# Nanobody replacements at the surface of a SUKH-4 immunity protein

The target is a SUKH-4 immunity protein from Prosthecobacter, or possibly one domain of it. The site consists mostly of loops and short stretches of strand, where acidic side chains lie among hydrophobic ones. The binder is a 119-residue nanobody (VHH).

Target sequence: MIEPINSMYFVGTPQIRWPREIFETHSIPAKTRDFLISVGLPECFEWPMFDFGIYDSDSSDLVIGESGDQPILIEATTGIVWFESEQPPIRILFNSSAELLSRYLQLVFEFQHVPDDDASLSQALMRMRSEMMALDPAAIGPAETCVWTRWLDEWEAGL

Starting design: QVQLVESGGGLVQPGGSLRLSCAASGSISIPKNMGWYRQAPGEQRESVASMGRFGLTRYADSVKGRFTISRDNAKNTVALQMNSLKPEDTAVYYCHAVFLRGGEFHGYWGQGTQVTVSS

Here is the predicted structure of the unmutated complex.
Amino acid sequence: MIEPINSMYFVGTPQIRWPREIFETHSIPAKTRDFLISVGLPECFEWPMFDFGIYDSDSSDLVIGESGDQPILIEATTGIVWFESEQPPIRILFNSSAELLSRYLQLVFEFQHVPDDDASLSQALMRMRSEMMALDPAAIGPAETCVWTRWLDEWEAGL
Amino acid sequence: QVQLVESGGGLVQPGGSLRLSCAASGSISIPKNMGWYRQAPGEQRESVASMGRFGLTRYADSVKGRFTISRDNAKNTVALQMNSLKPEDTAVYYCHAVFLRGGEFHGYWGQGTQVTVSS
Repeated sequence: MIEPINSMYFVGTPQIRWPREIFETHSIPAKTRDFLISVGLPECFEWPMFDFGIYDSDSSDLVIGESGDQPILIEATTGIVWFESEQPPIRILFNSSAELLSRYLQLVFEFQHVPDDDASLSQALMRMRSEMMALDPAAIGPAETCVWTRWLDEWEAGL
Repeated sequence: QVQLVESGGGLVQPGGSLRLSCAASGSISIPKNMGWYRQAPGEQRESVASMGRFGLTRYADSVKGRFTISRDNAKNTVALQMNSLKPEDTAVYYCHAVFLRGGEFHGYWGQGTQVTVSS
């Protein structure tokens, strides 16, 4: 069982919790629903630049955020978190669940406190990738289909 | 103390255009979402269009391709360009904005502006 994310990890970043009413029209797995109601996600995540909130929807999939002007959504029934490109629409895997997305965001937030020298940063990136793989192996797949792999590869290239 | 003020409603012939505008005052924070709802007599209020802070747009199927939403976060304003208007678009149009305050979502509504499409 994955422990709920404590809001203390996001000190200075407000948590957003979803009102229960949102889930009356979306078939989101109970575990994910309860997580979003009771624990939630950070209001925004400046790096790698996500904004989470409430969006109008005319589909069963729940839009929970945006990166640029493109949606971050939870697939109905499965609870899988996707990033969806605009045209032609394709879904790129974010995380296997909102709970795991939150754990990844927590890891990235903790990384920002690493000393700013090459050895410390390189070691932290290796640890973060390893922890991400252990938590959600599906999310650390090919860069063509996985948001986090693309982002981590870009970060490593810029070191 | 947040107030939403709409403008731009009126009477127009079928096939015509109108532009609605709405400004949010009384807050310095940028709303999470801004948009437009409408309600015709005897009907439920329905979402027409909305836009998130980063520009993600959502449209009702009945207005896709005819209506365009735009937003200016620096001014906390939202606009709805309505083209190819039909009698079925006749309704009171309400501006809506969602702010985050203390970790909770707070929705605010304008007073509404009448749009009438009639020959």

Numbering is sequential along each chain and follows no antibody scheme. All structures are computed, and each effect comes from comparing predicted interfaces, with nothing measured. Replacements always refer to the binder.

## CDR2 and the surface around target E66

For binding to the target, F54R/L56N is predicted to be very harmful relative to the starting design. In the original CDR2, F54 rests against target M49, F50, D51, E66 and G68, while L56 covers target Y55, E66, D69, Q70 and P71. Both form backbone hydrogen bonds to target E66. The variant cannot be placed reliably, which suggests that polar side chains substitute poorly for this hydrophobic cover, even with acids nearby. Neither replacement is kept.

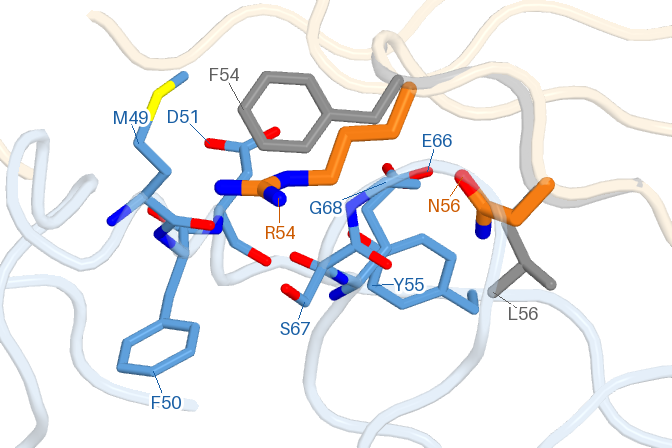
F54R/L56N laid onto the earlier pose near target M49, F50, Y55 and E66, with old side chains gray, new ones orange and target residues blue. Only one of the repeated predictions is pictured each time, with dashes for its possible hydrogen bonds; the text counts only contacts that most of the models share.

For the binder carrying S50D/F54L, the predicted association is strongly disfavored relative to the starting design, and no dependable pose emerges. Binder S50 originally hydrogen-bonds to target D56, so an aspartate there would bring like charges together. Leucine at 54 stays hydrophobic but lacks the broad ring that lay against target M49 and F50. Either change could be responsible, and both are dropped.

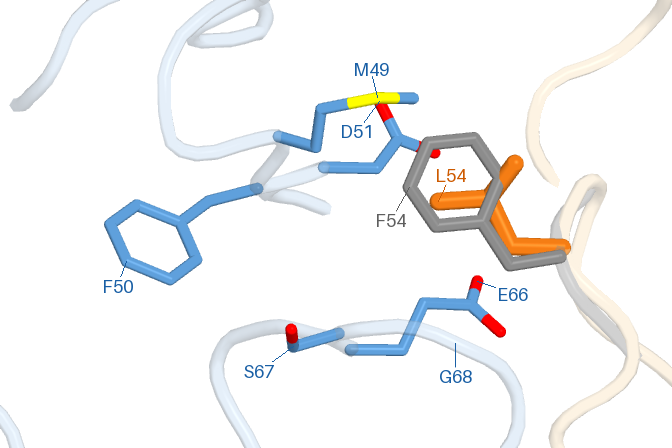
F54L laid onto the earlier pose beside target M49, F50, D51 and E66.

Modeling suggests that, upon F54W/G107L, the binder gains affinity for the target. W54 keeps the neighbors of the phenylalanine and the backbone bond to target E66, and its larger ring may cover them more fully. In CDR3, L107 grazes target I54, where glycine made no lasting contact. Binder Y37 also settles against target D56, while binder R58 loses its bond to the D56 backbone. The credit cannot be divided, and the pair enters the best design so far.

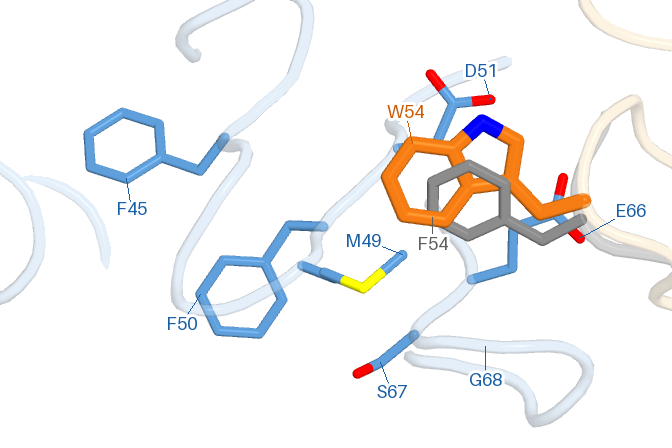
F54W beside target F45, M49, F50, D51 and E66.

## Loop contacts from target I16 to E66

Predicted binding after L100V moves upward relative to the best design so far. This CDR3 position touches target I16 and E43 with either side chain, so the contacts do not explain the gain. The shorter, β-branched valine may fit the space better or steady the loop. It is carried forward.

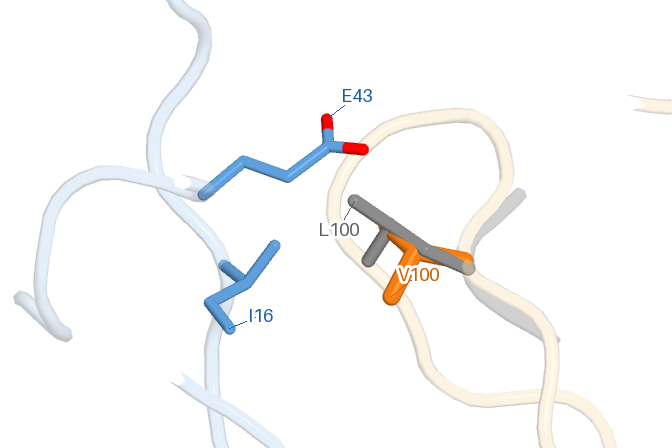
L100V next to target I16 and E43.

For binding to the target, G52P is expected to be severely harmful. Binder G52 only brushes target Y55 and E66, but it directly precedes the CDR2 residues whose backbone binds E66. With proline, no reliable complex is found. The ring may crowd the target or forbid a backbone shape that glycine allows, and G52 stays.

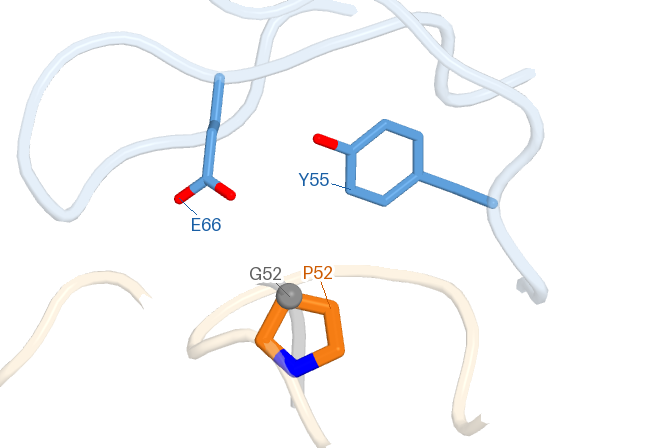
G52P near target Y55 and E66.

With S50K/F105I, the modeled association is heavily disfavored relative to the best design so far, and the binder's placement becomes uncertain. Lysine complements the charge of target D56 but may be too long for the space serine occupies. In CDR3, F105 lies against target I16, R17, W18, G53 and I54, a surface that isoleucine might fit less well. The two effects cannot be separated, and both replacements are discarded.

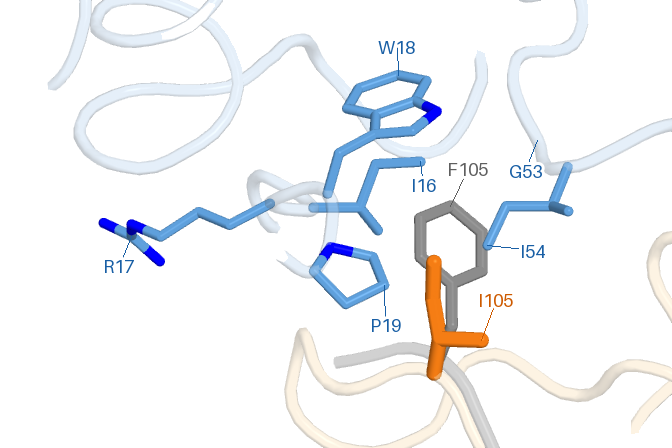
F105I laid onto the earlier pose among target I16, R17, W18, G53 and I54.

Modeling suggests that, upon K32R, the binder loses affinity for the target. K32 in CDR1 hydrogen-bonds to the backbone of target E43 and F52, leans against F52 and forms a salt bridge with target D51. Arginine keeps the hydrogen bonds and touches D51, but its salt bridge shifts to E43 and the close fit against F52 goes. New links from binder W54 to target D51 and binder E104 to target R17 do not compensate. The compact lysine tip appears better suited here and is retained.

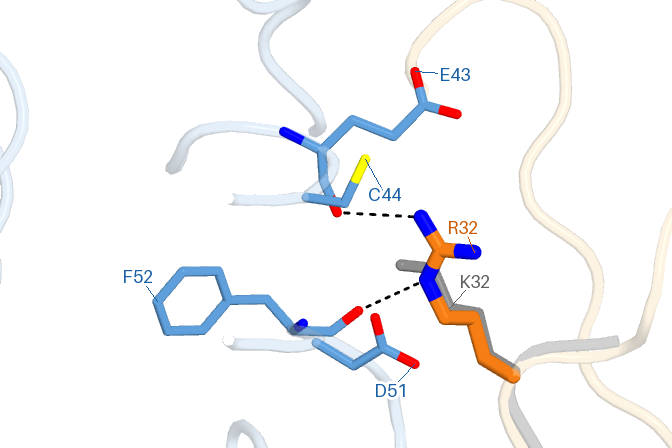
K32R among target E43, C44, D51 and F52.

Per the model, binding after G103R moves downward. Both residues at this CDR3 position form a backbone-to-backbone hydrogen bond with target R17, and arginine adds contact with target P14. Other contacts shift: binder F105 trades packing against R17 for a backbone bond, and binder N33 loses its bond to the backbone of target I54. Lost glycine flexibility or a positive charge near R17 may outweigh the additions. G103 remains.

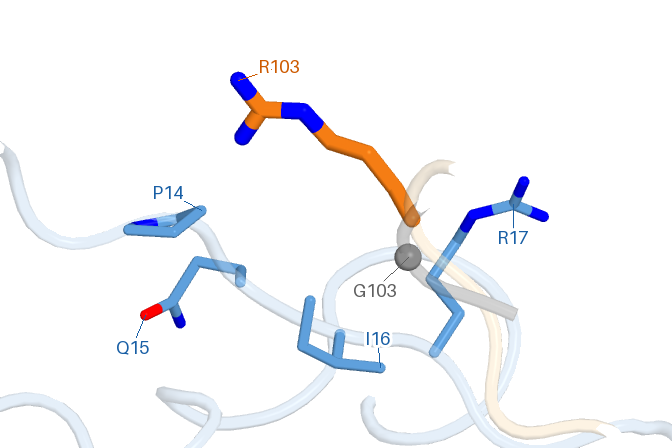
G103R alongside target P14, Q15, I16 and R17.

## The acidic loops at target D51 and D56, and the E66 strand

For binding to the target, S50F is predicted to be harmful. The ring lies against target Y55 and D56 but cannot supply serine's hydrogen bond to D56. Binder R58 also leaves target D56 and D58 and pairs with target E84. Covering a carboxylate while removing one of its partners is probably costly, and serine is kept.

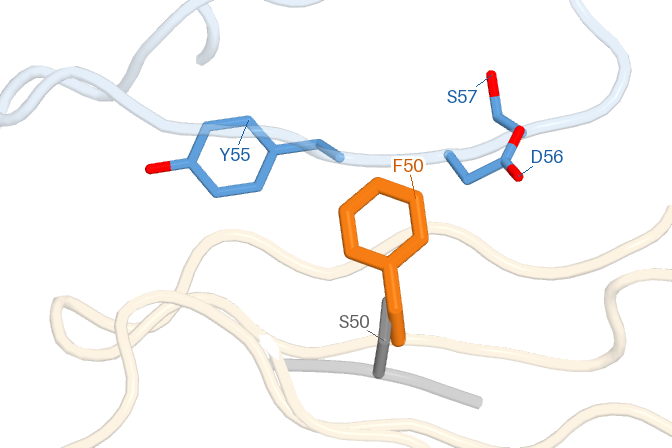
S50F beside target Y55, D56 and S57.

For the binder carrying G55P, the computed association is far less favorable than for the best design so far. The backbone of binder G55 hydrogen-bonds to target E66, whereas proline, which has no amide hydrogen, only skims target E66 and D69. The salt bridge from binder R58 to target D58 disappears too. The lost backbone bond and a stiffer turn are the likely causes, and the replacement is not adopted.

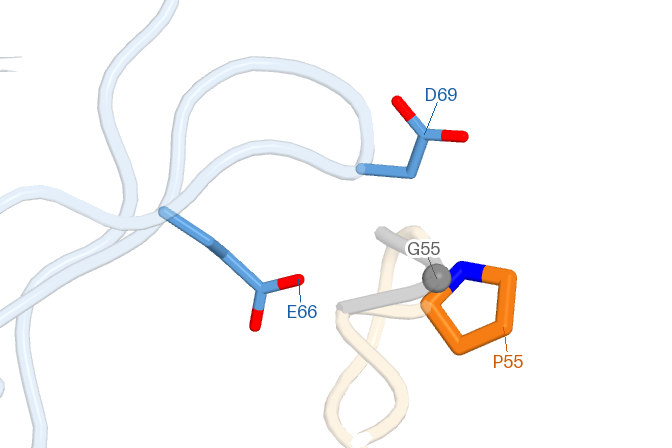
G55P next to target E66 and D69.

Modeling suggests that, upon G52T/R53H, the binder loses much of its affinity. T52 presses against target E66, which glycine hardly reached. H53 makes no persistent contact, giving up arginine's salt bridge with target D51 and its backbone bond to E66. Binder G55 also loses its bond to E66, and binder K32 swaps its backbone bond with target E43 for a salt bridge. Crowding at 52, lost charge at 53, or both may unseat the loop. Neither change is kept.

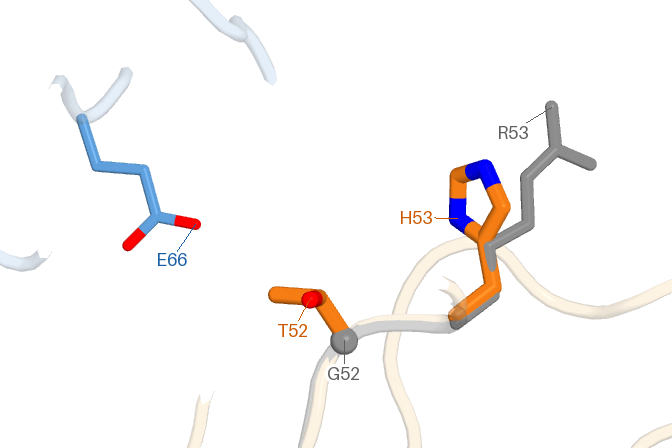
R53H/G52T near target E66, with the old binder laid onto the new pose.

Predicted binding after K32L/S50T moves sharply downward. Leucine makes only glancing contact with target D51, F52 and G53 and cannot reproduce lysine's hydrogen bonds or salt bridge. T50 retains a hydroxyl yet fails to hold target D56, and binder R58 loses contacts with target D56 and D58. Polar anchors thus vanish in separate regions, so neither replacement can be blamed alone, and both are set aside.

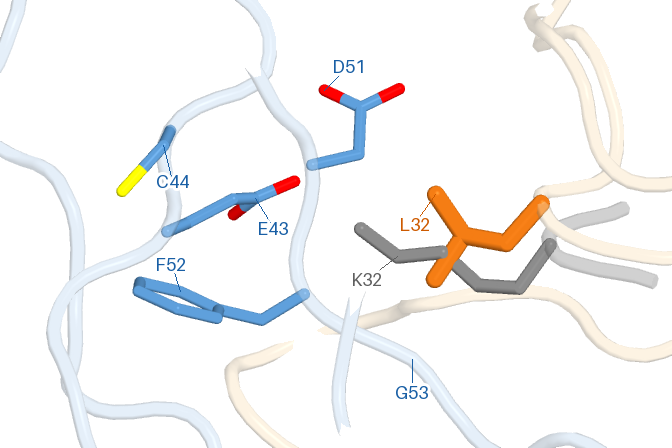
K32L among target E43, D51, F52 and G53.

## CDR3 and CDR1

For binding to the target, R101E/F105L is predicted to be beneficial. Position 101 has no stable target contact before or after, although the charge reversal could act at a distance. L105 keeps contact with target I16, W18, G53 and I54, and exchanges packing against R17 for a backbone-to-backbone bond. Binder V98 and L107 close onto target I54, and binder K32 onto target G53. Leucine may let CDR3 sit closer, though its share is not isolated. Both replacements join the best design so far.

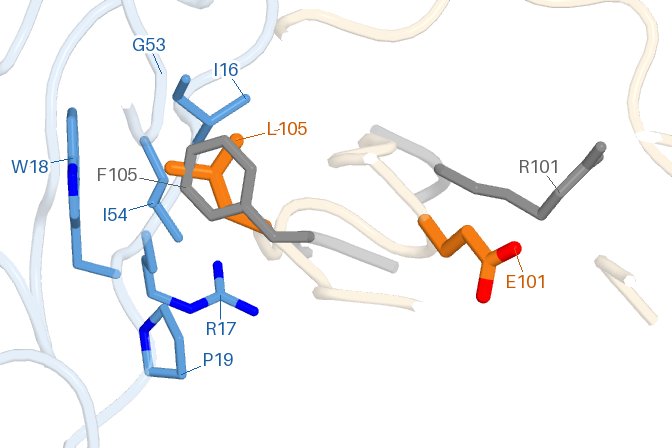
F105L/R101E with target I16, R17, W18, G53 and I54.

With I30T/H106K, the modeled association is on par with the best design so far. Neither position, in CDR1 and CDR3 respectively, engages the target consistently with the old or new side chain, which fits the neutral result. The pair is not carried forward.

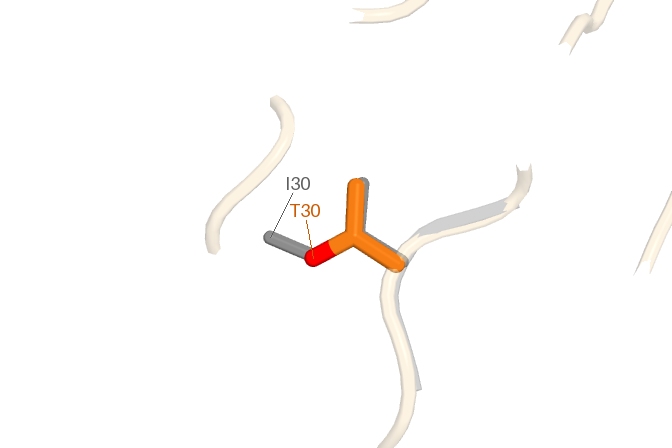
I30T, with no target residue close enough to be drawn.

Modeling suggests that, upon K32I/L105T, the binder suffers a large loss of affinity, and no trustworthy pose is obtained. Isoleucine cannot make lysine's bonds to target E43, D51 and F52. Threonine is smaller and more polar than the leucine that covered target I16, W18 and I54. Both changes plausibly contribute, and neither is retained.

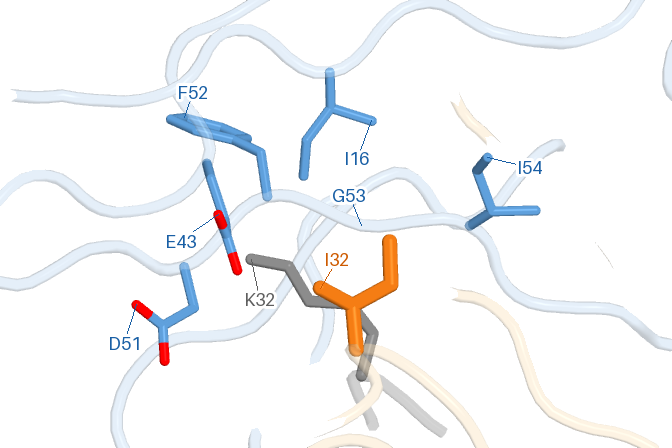
K32I near target E43, D51, F52 and G53.

## The complete interface

The best design overall carries F54W/L100V/R101E/F105L/G107L. It has a confidently modeled interface and is predicted to bind far better than the start.

Final design: QVQLVESGGGLVQPGGSLRLSCAASGSISIPKNMGWYRQAPGEQRESVASMGRWGLTRYADSVKGRFTISRDNAKNTVALQMNSLKPEDTAVYYCHAVFVEGGELHLYWGQGTQVTVSS

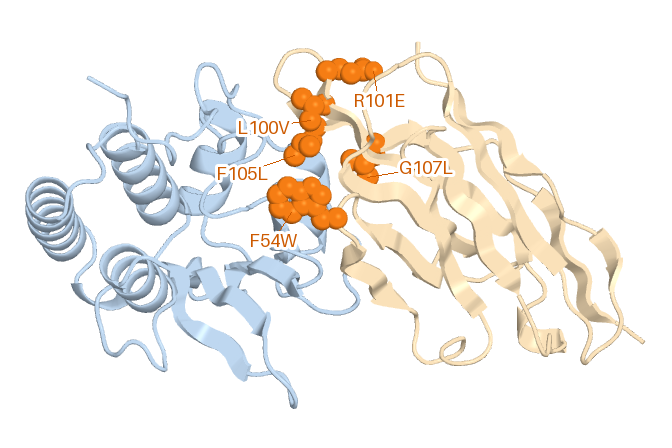
The final complex, with the target pale blue, the binder pale orange and side chains that differ from the start as orange spheres.

The predictions favor a binder that pairs this target's acids with well-fitted polar groups and covers the hydrophobic surfaces between them. Binder K32 and R53 engage target D51, with lysine preferred to arginine at 32. Binder Y37, S47 and S50 hydrogen-bond to target D56, and binder R58 pairs with target D58. Against target E66, the favored CDR2 has glycines at 52 and 55, a large aromatic at 54 and leucine at 56. In CDR3, the best design uses the aliphatic V98, V100, L105 and L107 to cover target I16, W18 and I54, while G103 and L105 bind the backbone of target R17.

The predictions argue against proline at binder 52 or 55, a bulky ring at 50 and arginine at 103. On the weaker evidence of paired replacements, they also disfavor removing the positive charge at 32 or 53, other substitutes for S50, polar residues at 54 or 56, leucine at 54, and β-branched residues at 52 or 105.